# Mutants of a nanobody modelled against an IS630 family transposase

The target was an IS630 family transposase from Hymenobacter, represented by a sequence that may cover only one domain of the protein. Its binding site lay on a surface of helices and adjoining loops, and the binder was a 117-residue nanobody (VHH). None of the binders was made or assayed, and all structures and binding effects are predictions.

Target sequence: MEQVLDLYEQPYDADYPVVCLDESPKQLLDYEHFVTSTGQRCRDSAYVRRGVVELFVATEPLRGWRCLSVETDHKAATWVHFVARQLDTTYRAAKKVRWVMDNLSTHKLSFFYAHFPPAVAQAYVQRMEIVYTPAHGSWLNMAEIEFSVLSRQVLDQPFTTTEQVRRVVAQWQDRQNARPKPRNWQFKTADARIKLVKLYPTI

Starting binder sequence: QWQLVESGGGLVQAGGSLRLSCTASGFTISTYHMGWYRQTAGNEREWVAFIPGYGKTFYADSVKGRFTISRDNAKNTVYLQMNSLKPEDTAVYYCAAQDRRTGKDSWGQGTPVTVSS

Predicted starting complex, target first:
């Protein structure tokens, strides 16, 4: 817990960005005039499941910036290539990215060596470090607040295809990044909990 | 059905240059990681160069400063410019496309390069 809070207390530094990463599923749905997914009314058109997409987010709370990707799964390869893409694009000039994420089995730097030539993997791994959130400490990951806002503003409706989700997510990302709202992290533990609840109202 | 087809190999004298091409059909290279590998008889494939879908290029130490990988997304083609060739660069050169989501490699059939002393 203290390691994550210490990162959030640092001033913004483009050479050493603090980047929160998380994944979130989104169910694809369509209307059919027959039997429903659980909990849907039969008299109106029933929802039919069309699969699941995985939303990946990388967000810099100290910069008020985010990058989202809509993927078909959350396997280790998908995570590795999402992280590598951020290092090659948004963070190409950064000296070292300091990642905040949960300790999933897919969130291991060793997977870079399974998915890239050894010298390429080493070059990526040398430019980053991971600070894992503690067990039951998911509220320390600011990426979850980004998903909550995204869901309320854009994704609280049915979507049929991956491409529909990609389009609306990209538009939302561009709007948010056009007006970045950096967070100034001054905490004691109690103040941090109160401020986190109030900083992400419904906007 | 998608394919990778290498071309541009041949015989060249030491100190010379060649440009290899790898043209993809059936898919768009702009969303793939692309790489060049080479293999001599009786040995494992050796990585040579790598160009991610976005970002900077990477090279094996043995070719840094002599070889340049590039892509032309409009022609759906990846290039390997090989300068200051040495006899030890003699190999069959393979193009590879790596799916950015799964990490799986797909290979071309190879193009032979011979560098005479």
């Amino acid at each position: 817990m203290e390691q994550v809070l210490d990162l959030y207390e640092q001033p913004y530094d483009a050479d050493y960005p603090v980047v929160c990463l998380d994944e979130s599923p989104k169910q694809l749905l369509d209307y059919e005039h027959f039997v429903t997914s659980t909990g849907q009314r039969c008299r109106d058109s029933a929802y039919v499941r069309r699969g699941v997409v995985e939303l990946f987010v990388a967000t810099e709370p100290l910069r008020g910036w985010r990058c989202l990707s809509v993927e078909t799964d959350h396997k280790a390869a998908t995570w590795v290539h999402f992280v590598a893409r951020q290092l090659d694009t948004t963070y190409r000039a950064a000296k070292k990215v300091r990642w905040v994420m949960d300790n999933l089995s897919t969130h291991k730097l060793s997977f870079f060596y399974a998915h890239f030539p050894p010298a390429v993997a080493q070059a990526y791994v040398q430019r980053m470090e991971i600070v894992y959130t503690p067990a039951h400490g998911s509220w320390l990951n600011m990426a979850e607040i980004e998903f909550s806002v995204l869901s309320r503003q854009v994704l609280d409706q049915p979507f049929t295809t991956t491409e529909q989700v990609r389009r609306v997510v990209a538009q939302w990302q561009d709007r948010q990044n056009a007006r970045p709202k950096p967070r100034n992290w001054q905490f004691k533990t109690a103040d941090a909990r109160i401020k986190l609840v109030k900083l992400y109202p419904t906007i | 059905q998608w394919q990778l087809v290498e071309s541009g190999g041949g015989l060249v004298q030491a100190g010379g240059s060649l440009r290899l091409s790898c043209t993809a059909s059936g898919f768009t290279i702009s969303t793939y990681h692309m790489g060049w590998y080479r293999q001599t008889a009786g040995n494992e494939r050796e990585w040579v160069a790598f160009i991610p879908g976005y970002g900077k290029t990477f090279y094996a130490d043995s070719v840094k400063g002599r070889f340049t990988i590039s892509r032309d997304n409009a022609k759906n083609t990846v290039y390997l410019q090989m300068n200051s060739l040495k006899p030890e660069d003699t190999a069959v050169y393979y193009c590879a496309a790596q799916d950015r989501r799964t990490g799986k490699d797909s290979w071309g059939q190879g193009t032979p390069v011979t560098v005479s002393s």

Residues are numbered sequentially along each chain, not by an antibody scheme. In the starting model, binder Trp47 (framework) and Phe50 and Phe58 (CDR2) covered a largely nonpolar patch formed by target Phe116, Pro117, Ala119, Val120, Ala123 and Tyr124. Binder Tyr54 (CDR2) rested against target Arg85 and Thr89. Target His81 formed hydrogen bonds with binder His33 (CDR1) and the backbone of binder Arg100 (CDR3), whose positive charge lay near that of target Arg85. Also in CDR3, Gln98 hydrogen-bonded to the backbone of target His115, and Arg101 to target Thr72.

All mutations were in the binder. Each mutant was built from, and compared with, the best design at that point, termed the parent.

## Arg101Lys

With Arg101Lys, predicted affinity for the target was maintained, and the parent was kept. The CDR3 arginine had hydrogen-bonded to target Thr72. Lysine preserves the positive charge but offers fewer hydrogen-bonding geometries. The mutant could not be placed reliably on the target, so the fate of that bond was unknown.

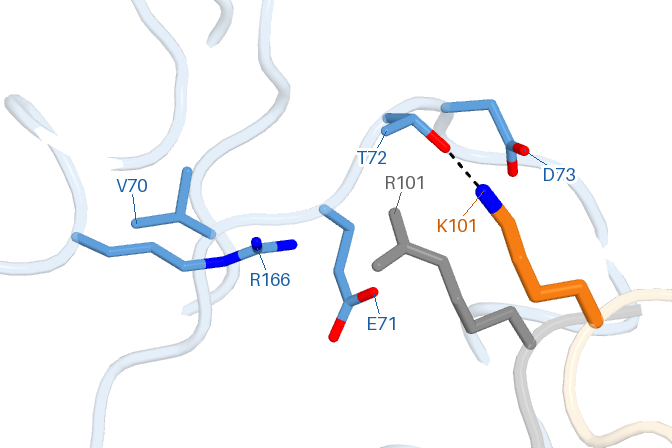
Arg101Lys near target Val70, Glu71, Thr72, Asp73 and Arg166, with the old side chain in gray, the new one in orange and target residues in blue. Throughout, dashed lines are the polar contacts of just the one model drawn; only those that persist from model to model count as bonds in the text.

## Phe58Met

Phe58Met was judged a loss for predicted binding and was dropped. In the parent, this CDR2 ring lay against target Val120, Ala123 and Tyr124, whereas the mutant gave no dependable binding geometry. Methionine is also hydrophobic, but its flexible chain may have covered this helical surface less well than a flat, rigid ring.

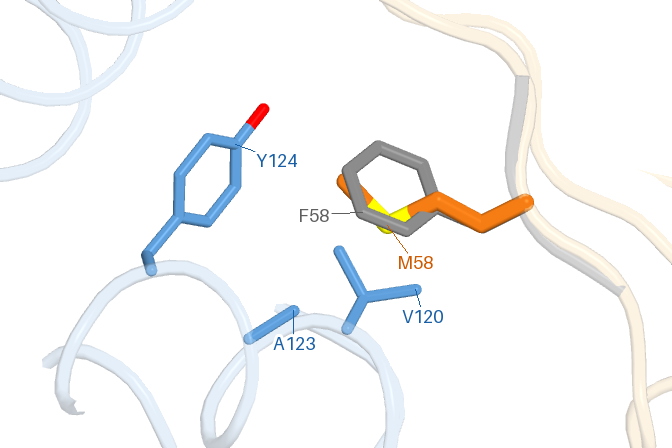
Phe58Met overlaid on the parent's pose, with target Val120, Ala123 and Tyr124.

## Phe58Val

Phe58Val was predicted to leave the binder holding the target less tightly, so Phe58 stayed. Valine is short and branched, and probably could not span target Val120, Ala123 and Tyr124 as the ring had, although the model was too uncertain to show this. Together with the methionine result, this suggested that hydrophobicity alone was insufficient here.

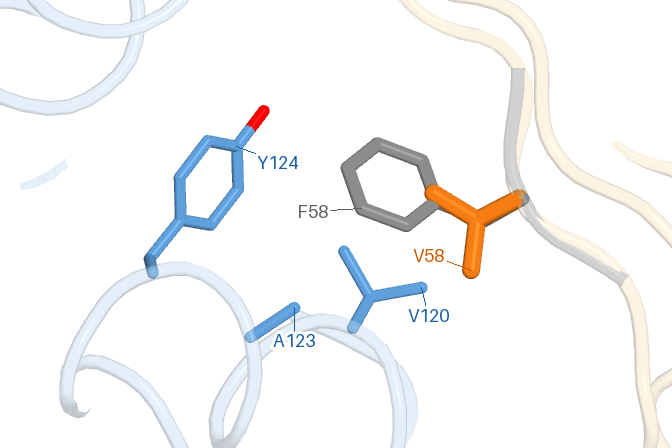
Phe58Val superposed on the parent's pose beside target Val120, Ala123 and Tyr124.

## His33Lys

Under His33Lys, computed affinity went down, and the mutation was discarded. The CDR1 histidine had hydrogen-bonded to target His81; no trustworthy contacts could be assigned to the lysine. A long, positively charged side chain may have been hard to accommodate near target His81 and Phe116.

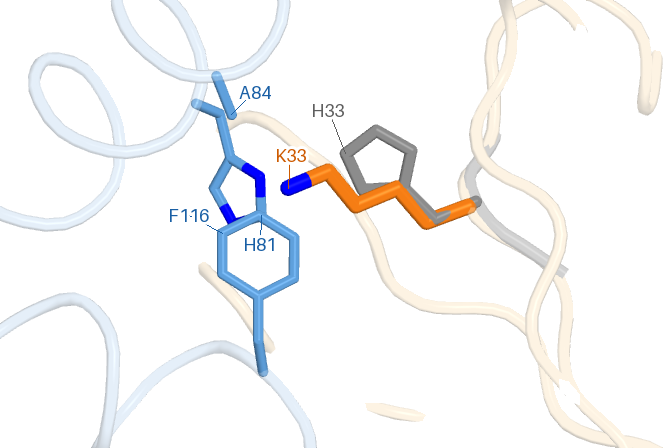
His33Lys laid onto the parent's pose, with target His81, Ala84 and Phe116.

## His33Ile

His33Ile underperformed the parent in predicted binding and was not retained. Isoleucine has no side-chain group able to replace the hydrogen bond to target His81, and its branched shape may also have fitted poorly. Both explanations were tentative because the mutant's position on the target was unresolved.

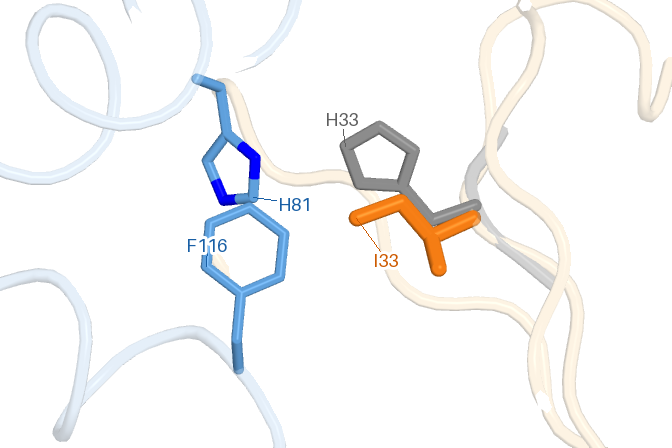
His33Ile overlaid on the parent's pose near target His81 and Phe116.

## Thr102Leu

Modelled with the target, the Thr102Leu mutant seemed no different as a binder, and the parent stood. The CDR3 threonine had only grazed target Ala77 and His115, and leucine found no consistent partner. The binder shifted, losing the hydrogen bonds from its Gln98 to the target His115 backbone and from its Arg100 backbone to target His81. The contacts did not explain why these losses carried no evident cost.

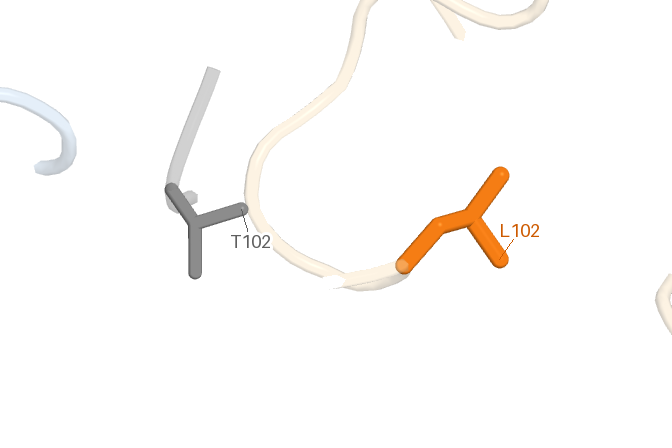
Thr102Leu with the parent laid onto the new pose and no target residue near enough to be drawn.

## Arg101Gln

For Arg101Gln, predicted affinity remained about the same, and arginine was kept. The hydrogen bond to target Thr72 gave way to one with neighbouring Glu71. A neutral amide thus appeared to serve as well as a charged group at this CDR3 position.

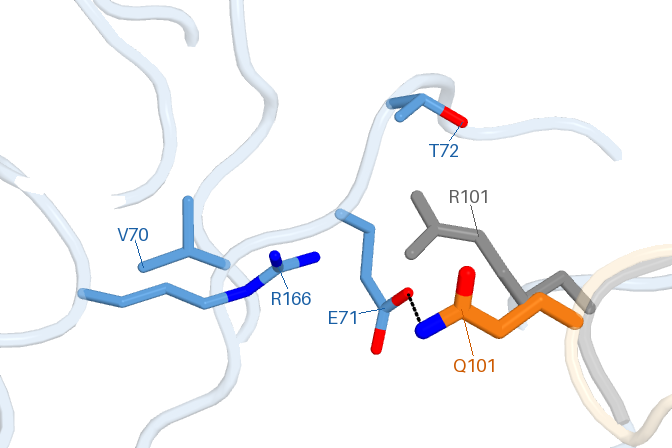
Arg101Gln with target Val70, Glu71, Thr72 and Arg166.

## His33Asn

His33Asn amounted to a large gain for predicted binding, and the mutant became the parent. Histidine's hydrogen bond to target His81 disappeared, and asparagine made only glancing contact with target Phe116. Elsewhere, the backbone of binder Arg100 gained a hydrogen bond to target Arg85, and binder Arg101 gained one to the backbone of target Val70. Against this, Arg101 approached the like charge of target Arg85, and binder Phe58 lost contact with target Tyr124.

Asparagine's own contacts did not account for so large an effect. One reading, consistent with the lysine and isoleucine mutants, was that a compact, neutral, polar residue here let the surrounding loops settle more favorably.

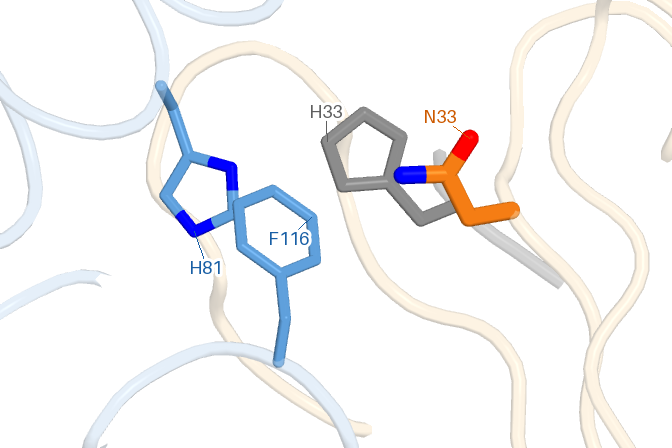
His33Asn beside target His81 and Phe116.

## Phe50Trp

Phe50Trp was expected to leave binding about as tight as before and was not carried forward. Both rings at this CDR2 position lay against target Phe116, Pro117 and Val120. The patch apparently had room for the larger indole but offered it no additional benefit.

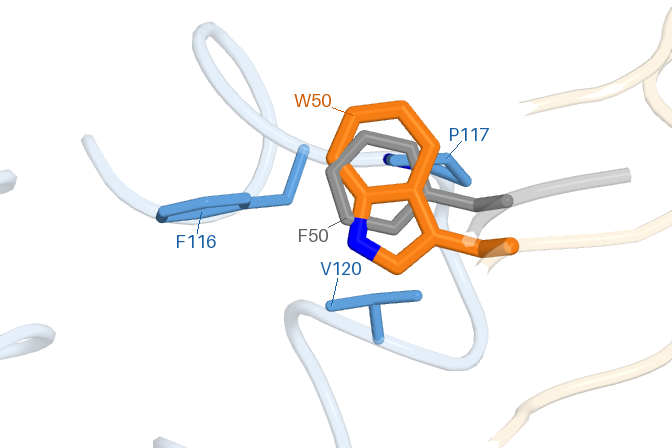
Phe50Trp with target Phe116, Pro117 and Val120.

## Phe50Ile

Under Phe50Ile, predicted affinity fell sharply, and Phe50 was retained. The parent's packing against target Phe116, Pro117 and Val120 could not be assessed in the mutant, which lacked a reliable pose. Because tryptophan had been tolerated, the likely requirement was a broad aromatic face, which suits packing against proline and phenylalanine rings.

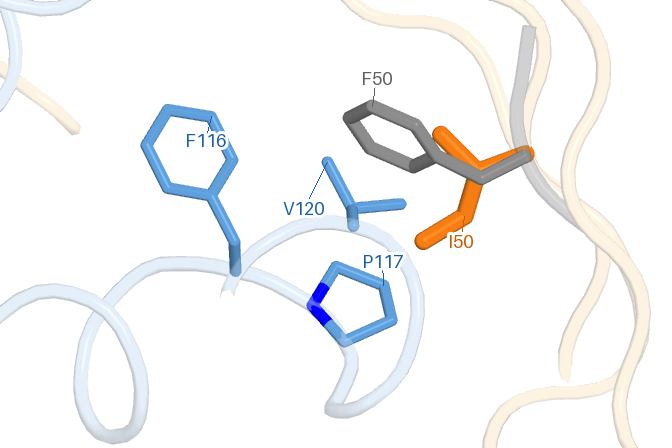
Phe50Ile superposed on the parent's pose, with target Phe116, Pro117 and Val120.

## Gln98Arg

Gln98Arg outperformed the parent in computed binding and was carried forward with His33Asn. The CDR3 glutamine had rested against target His81 and hydrogen-bonded to the backbone of target His115. Arginine instead lay against His115 and bonded to the backbone of target Phe116, plausibly because its length and hydrogen-bond donors suited this loop.

The binder also moved. Its Asn33 gained a hydrogen bond to target His81, its Lys56 met target Asp88, and its Phe58 exchanged target Ala123 for Tyr124. The bonds from binder Arg100 to target Arg85 and from binder Arg101 to target Val70 were lost. The benefit may therefore have arisen partly from repositioning.

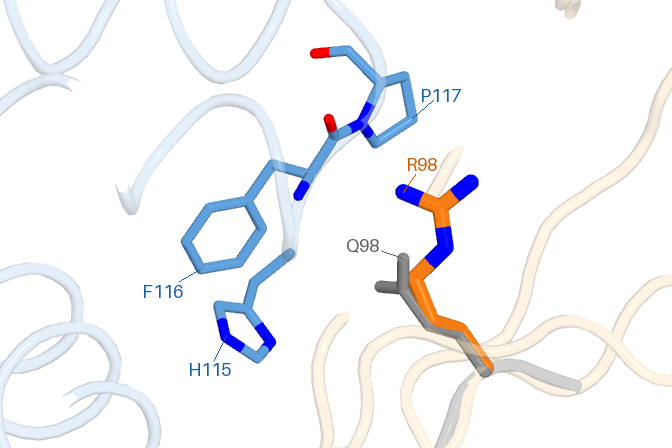
Gln98Arg with the parent laid onto the new pose, showing target His115, Phe116 and Pro117.

## Lys56Ser

In the modelled complex, the Lys56Ser mutant appeared to be a stronger binder, and it became the parent. The CDR2 lysine had touched target Asp88 without hydrogen-bonding to it, whereas serine kept the contact and added such a bond. Binder Phe58 regained target Ala123, while binder Asn33 lost its bond to target His81. A short, well-placed hydroxyl may have suited the carboxylate better than a long, mobile side chain of opposite charge.

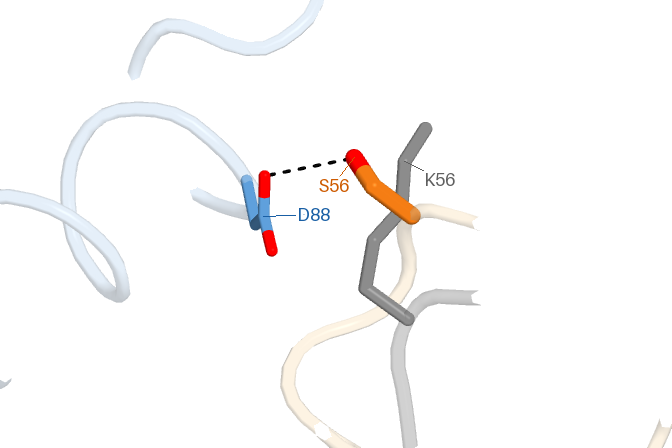
Lys56Ser beside target Asp88.

## Arg98Gln

With the reversion Arg98Gln, predicted affinity worsened greatly, and arginine stayed. In this parent, Arg98 only brushed target His115, Phe116 and Pro117, whereas glutamine restored the hydrogen bond to the His115 backbone. These contacts did not explain the decline, but the result agreed with the earlier preference for arginine and showed that an added hydrogen bond need not improve a design.

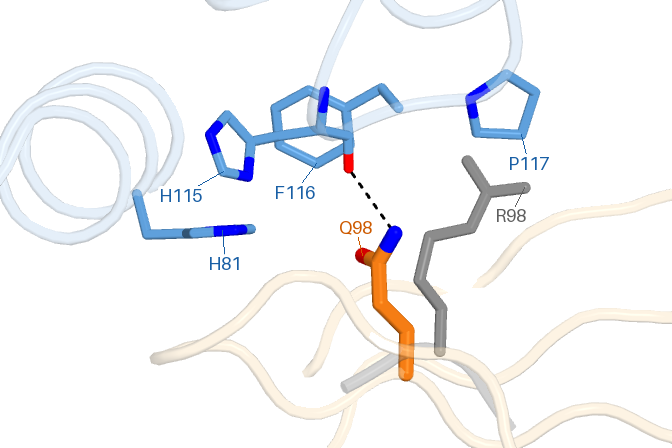
Arg98Gln with target His81, His115, Phe116 and Pro117.

## Arg100Tyr

Arg100Tyr represented a large loss for predicted binding and was rejected. Like the CDR3 arginine, tyrosine lay against target His81 and hydrogen-bonded to it through the backbone, and binder Asn33 even regained its bond to that histidine. The contacts thus offered no explanation, although arginine's charge or flexibility may have mattered.

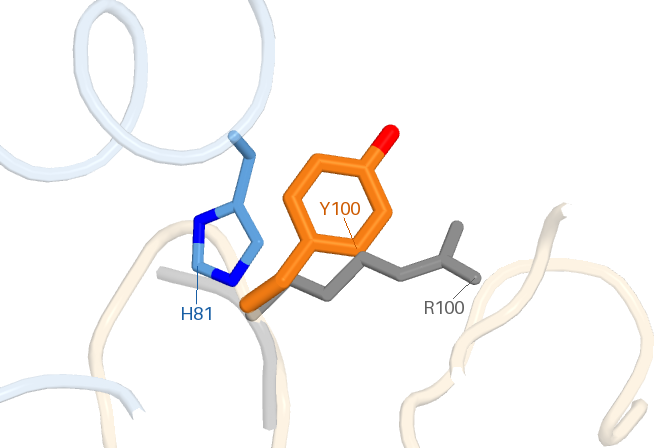
Arg100Tyr next to target His81.

## Arg100His

Arg100His was predicted to leave the binder far less tightly bound, and the parent was unchanged. Histidine still touched target His81 but lacked the backbone hydrogen bond. Binder Ser56 lost both its bond and its packing with target Asp88, while binder Arg98 gained a bond to the target Ala114 backbone and closer contact with His115. The lost contacts may have contributed, but tyrosine had kept them and also fared badly, which pointed to a need for arginine itself.

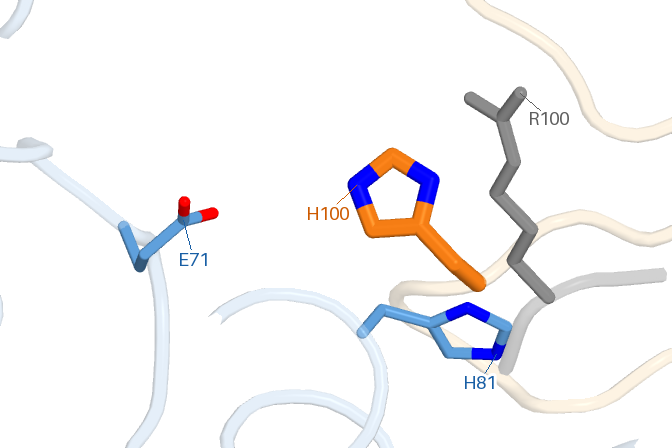
Arg100His with target Glu71 and His81.

## Arg101Asn

Under Arg101Asn, computed affinity held steady, and the mutation was not adopted. Arginine and asparagine alike made only marginal contact with target Ala77 and His115. As with the lysine and glutamine mutants, this side chain seemed to contribute little.

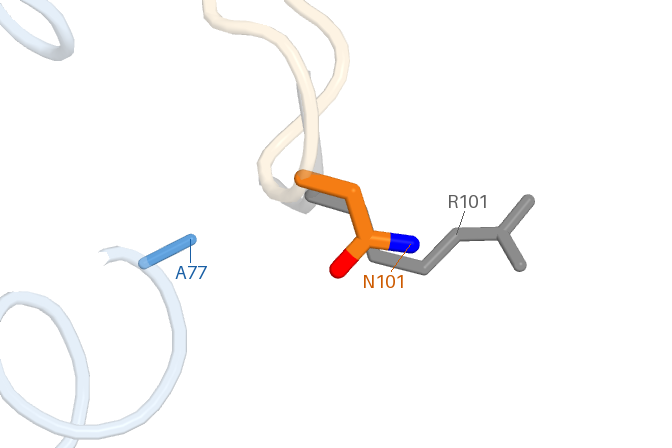
Arg101Asn near target Ala77.

## His33Asn + Lys56Ser + Gln98Arg

The best design overall carried His33Asn + Lys56Ser + Gln98Arg. Its predicted binding was far better than that of the starting design, and its interface was modelled with confidence.

Final binder sequence: QWQLVESGGGLVQAGGSLRLSCTASGFTISTYNMGWYRQTAGNEREWVAFIPGYGSTFYADSVKGRFTISRDNAKNTVYLQMNSLKPEDTAVYYCAARDRRTGKDSWGQGTPVTVSS

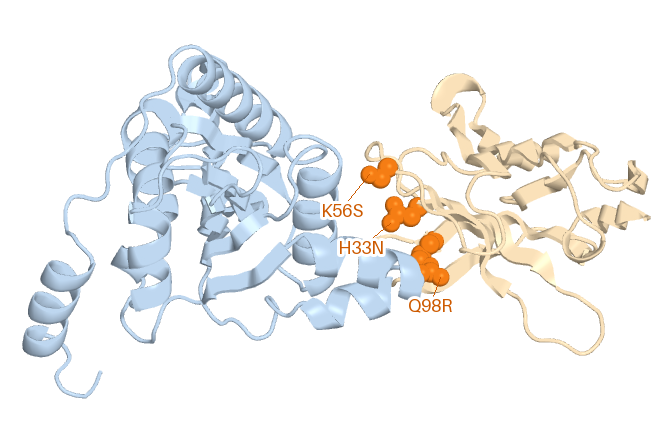
The whole final complex, with the target in pale blue, the binder in pale orange and the side chains changed by His33Asn + Lys56Ser + Gln98Arg as orange spheres.

The predictions favored aromatic cover for the target's nonpolar patch. Binder Trp47 lay on target Pro117, Ala119 and Val120, binder Phe50 on target Phe116, Pro117 and Val120, and binder Phe58 on target Val120, Ala123 and Tyr124. Position 50 accepted phenylalanine or tryptophan, and phenylalanine was the best residue tried at 58.

On the more polar helix, binder Tyr54 hydrogen-bonded to target His81 and lay against Ala84, Arg85 and Asp88, although neither it nor Trp47 was varied. Here the predictions favored a small hydroxyl-bearing residue at binder position 56, facing target Asp88, and arginine at 100, against target His81. They also favored a compact amide at binder position 33 and arginine at 98, despite sparse direct contacts, while 101 tolerated every polar replacement tried.

The binder changes that the predictions argued against were aliphatic residues at 50 or 58, lysine or isoleucine at 33, glutamine at 98, and tyrosine or histidine in place of Arg100.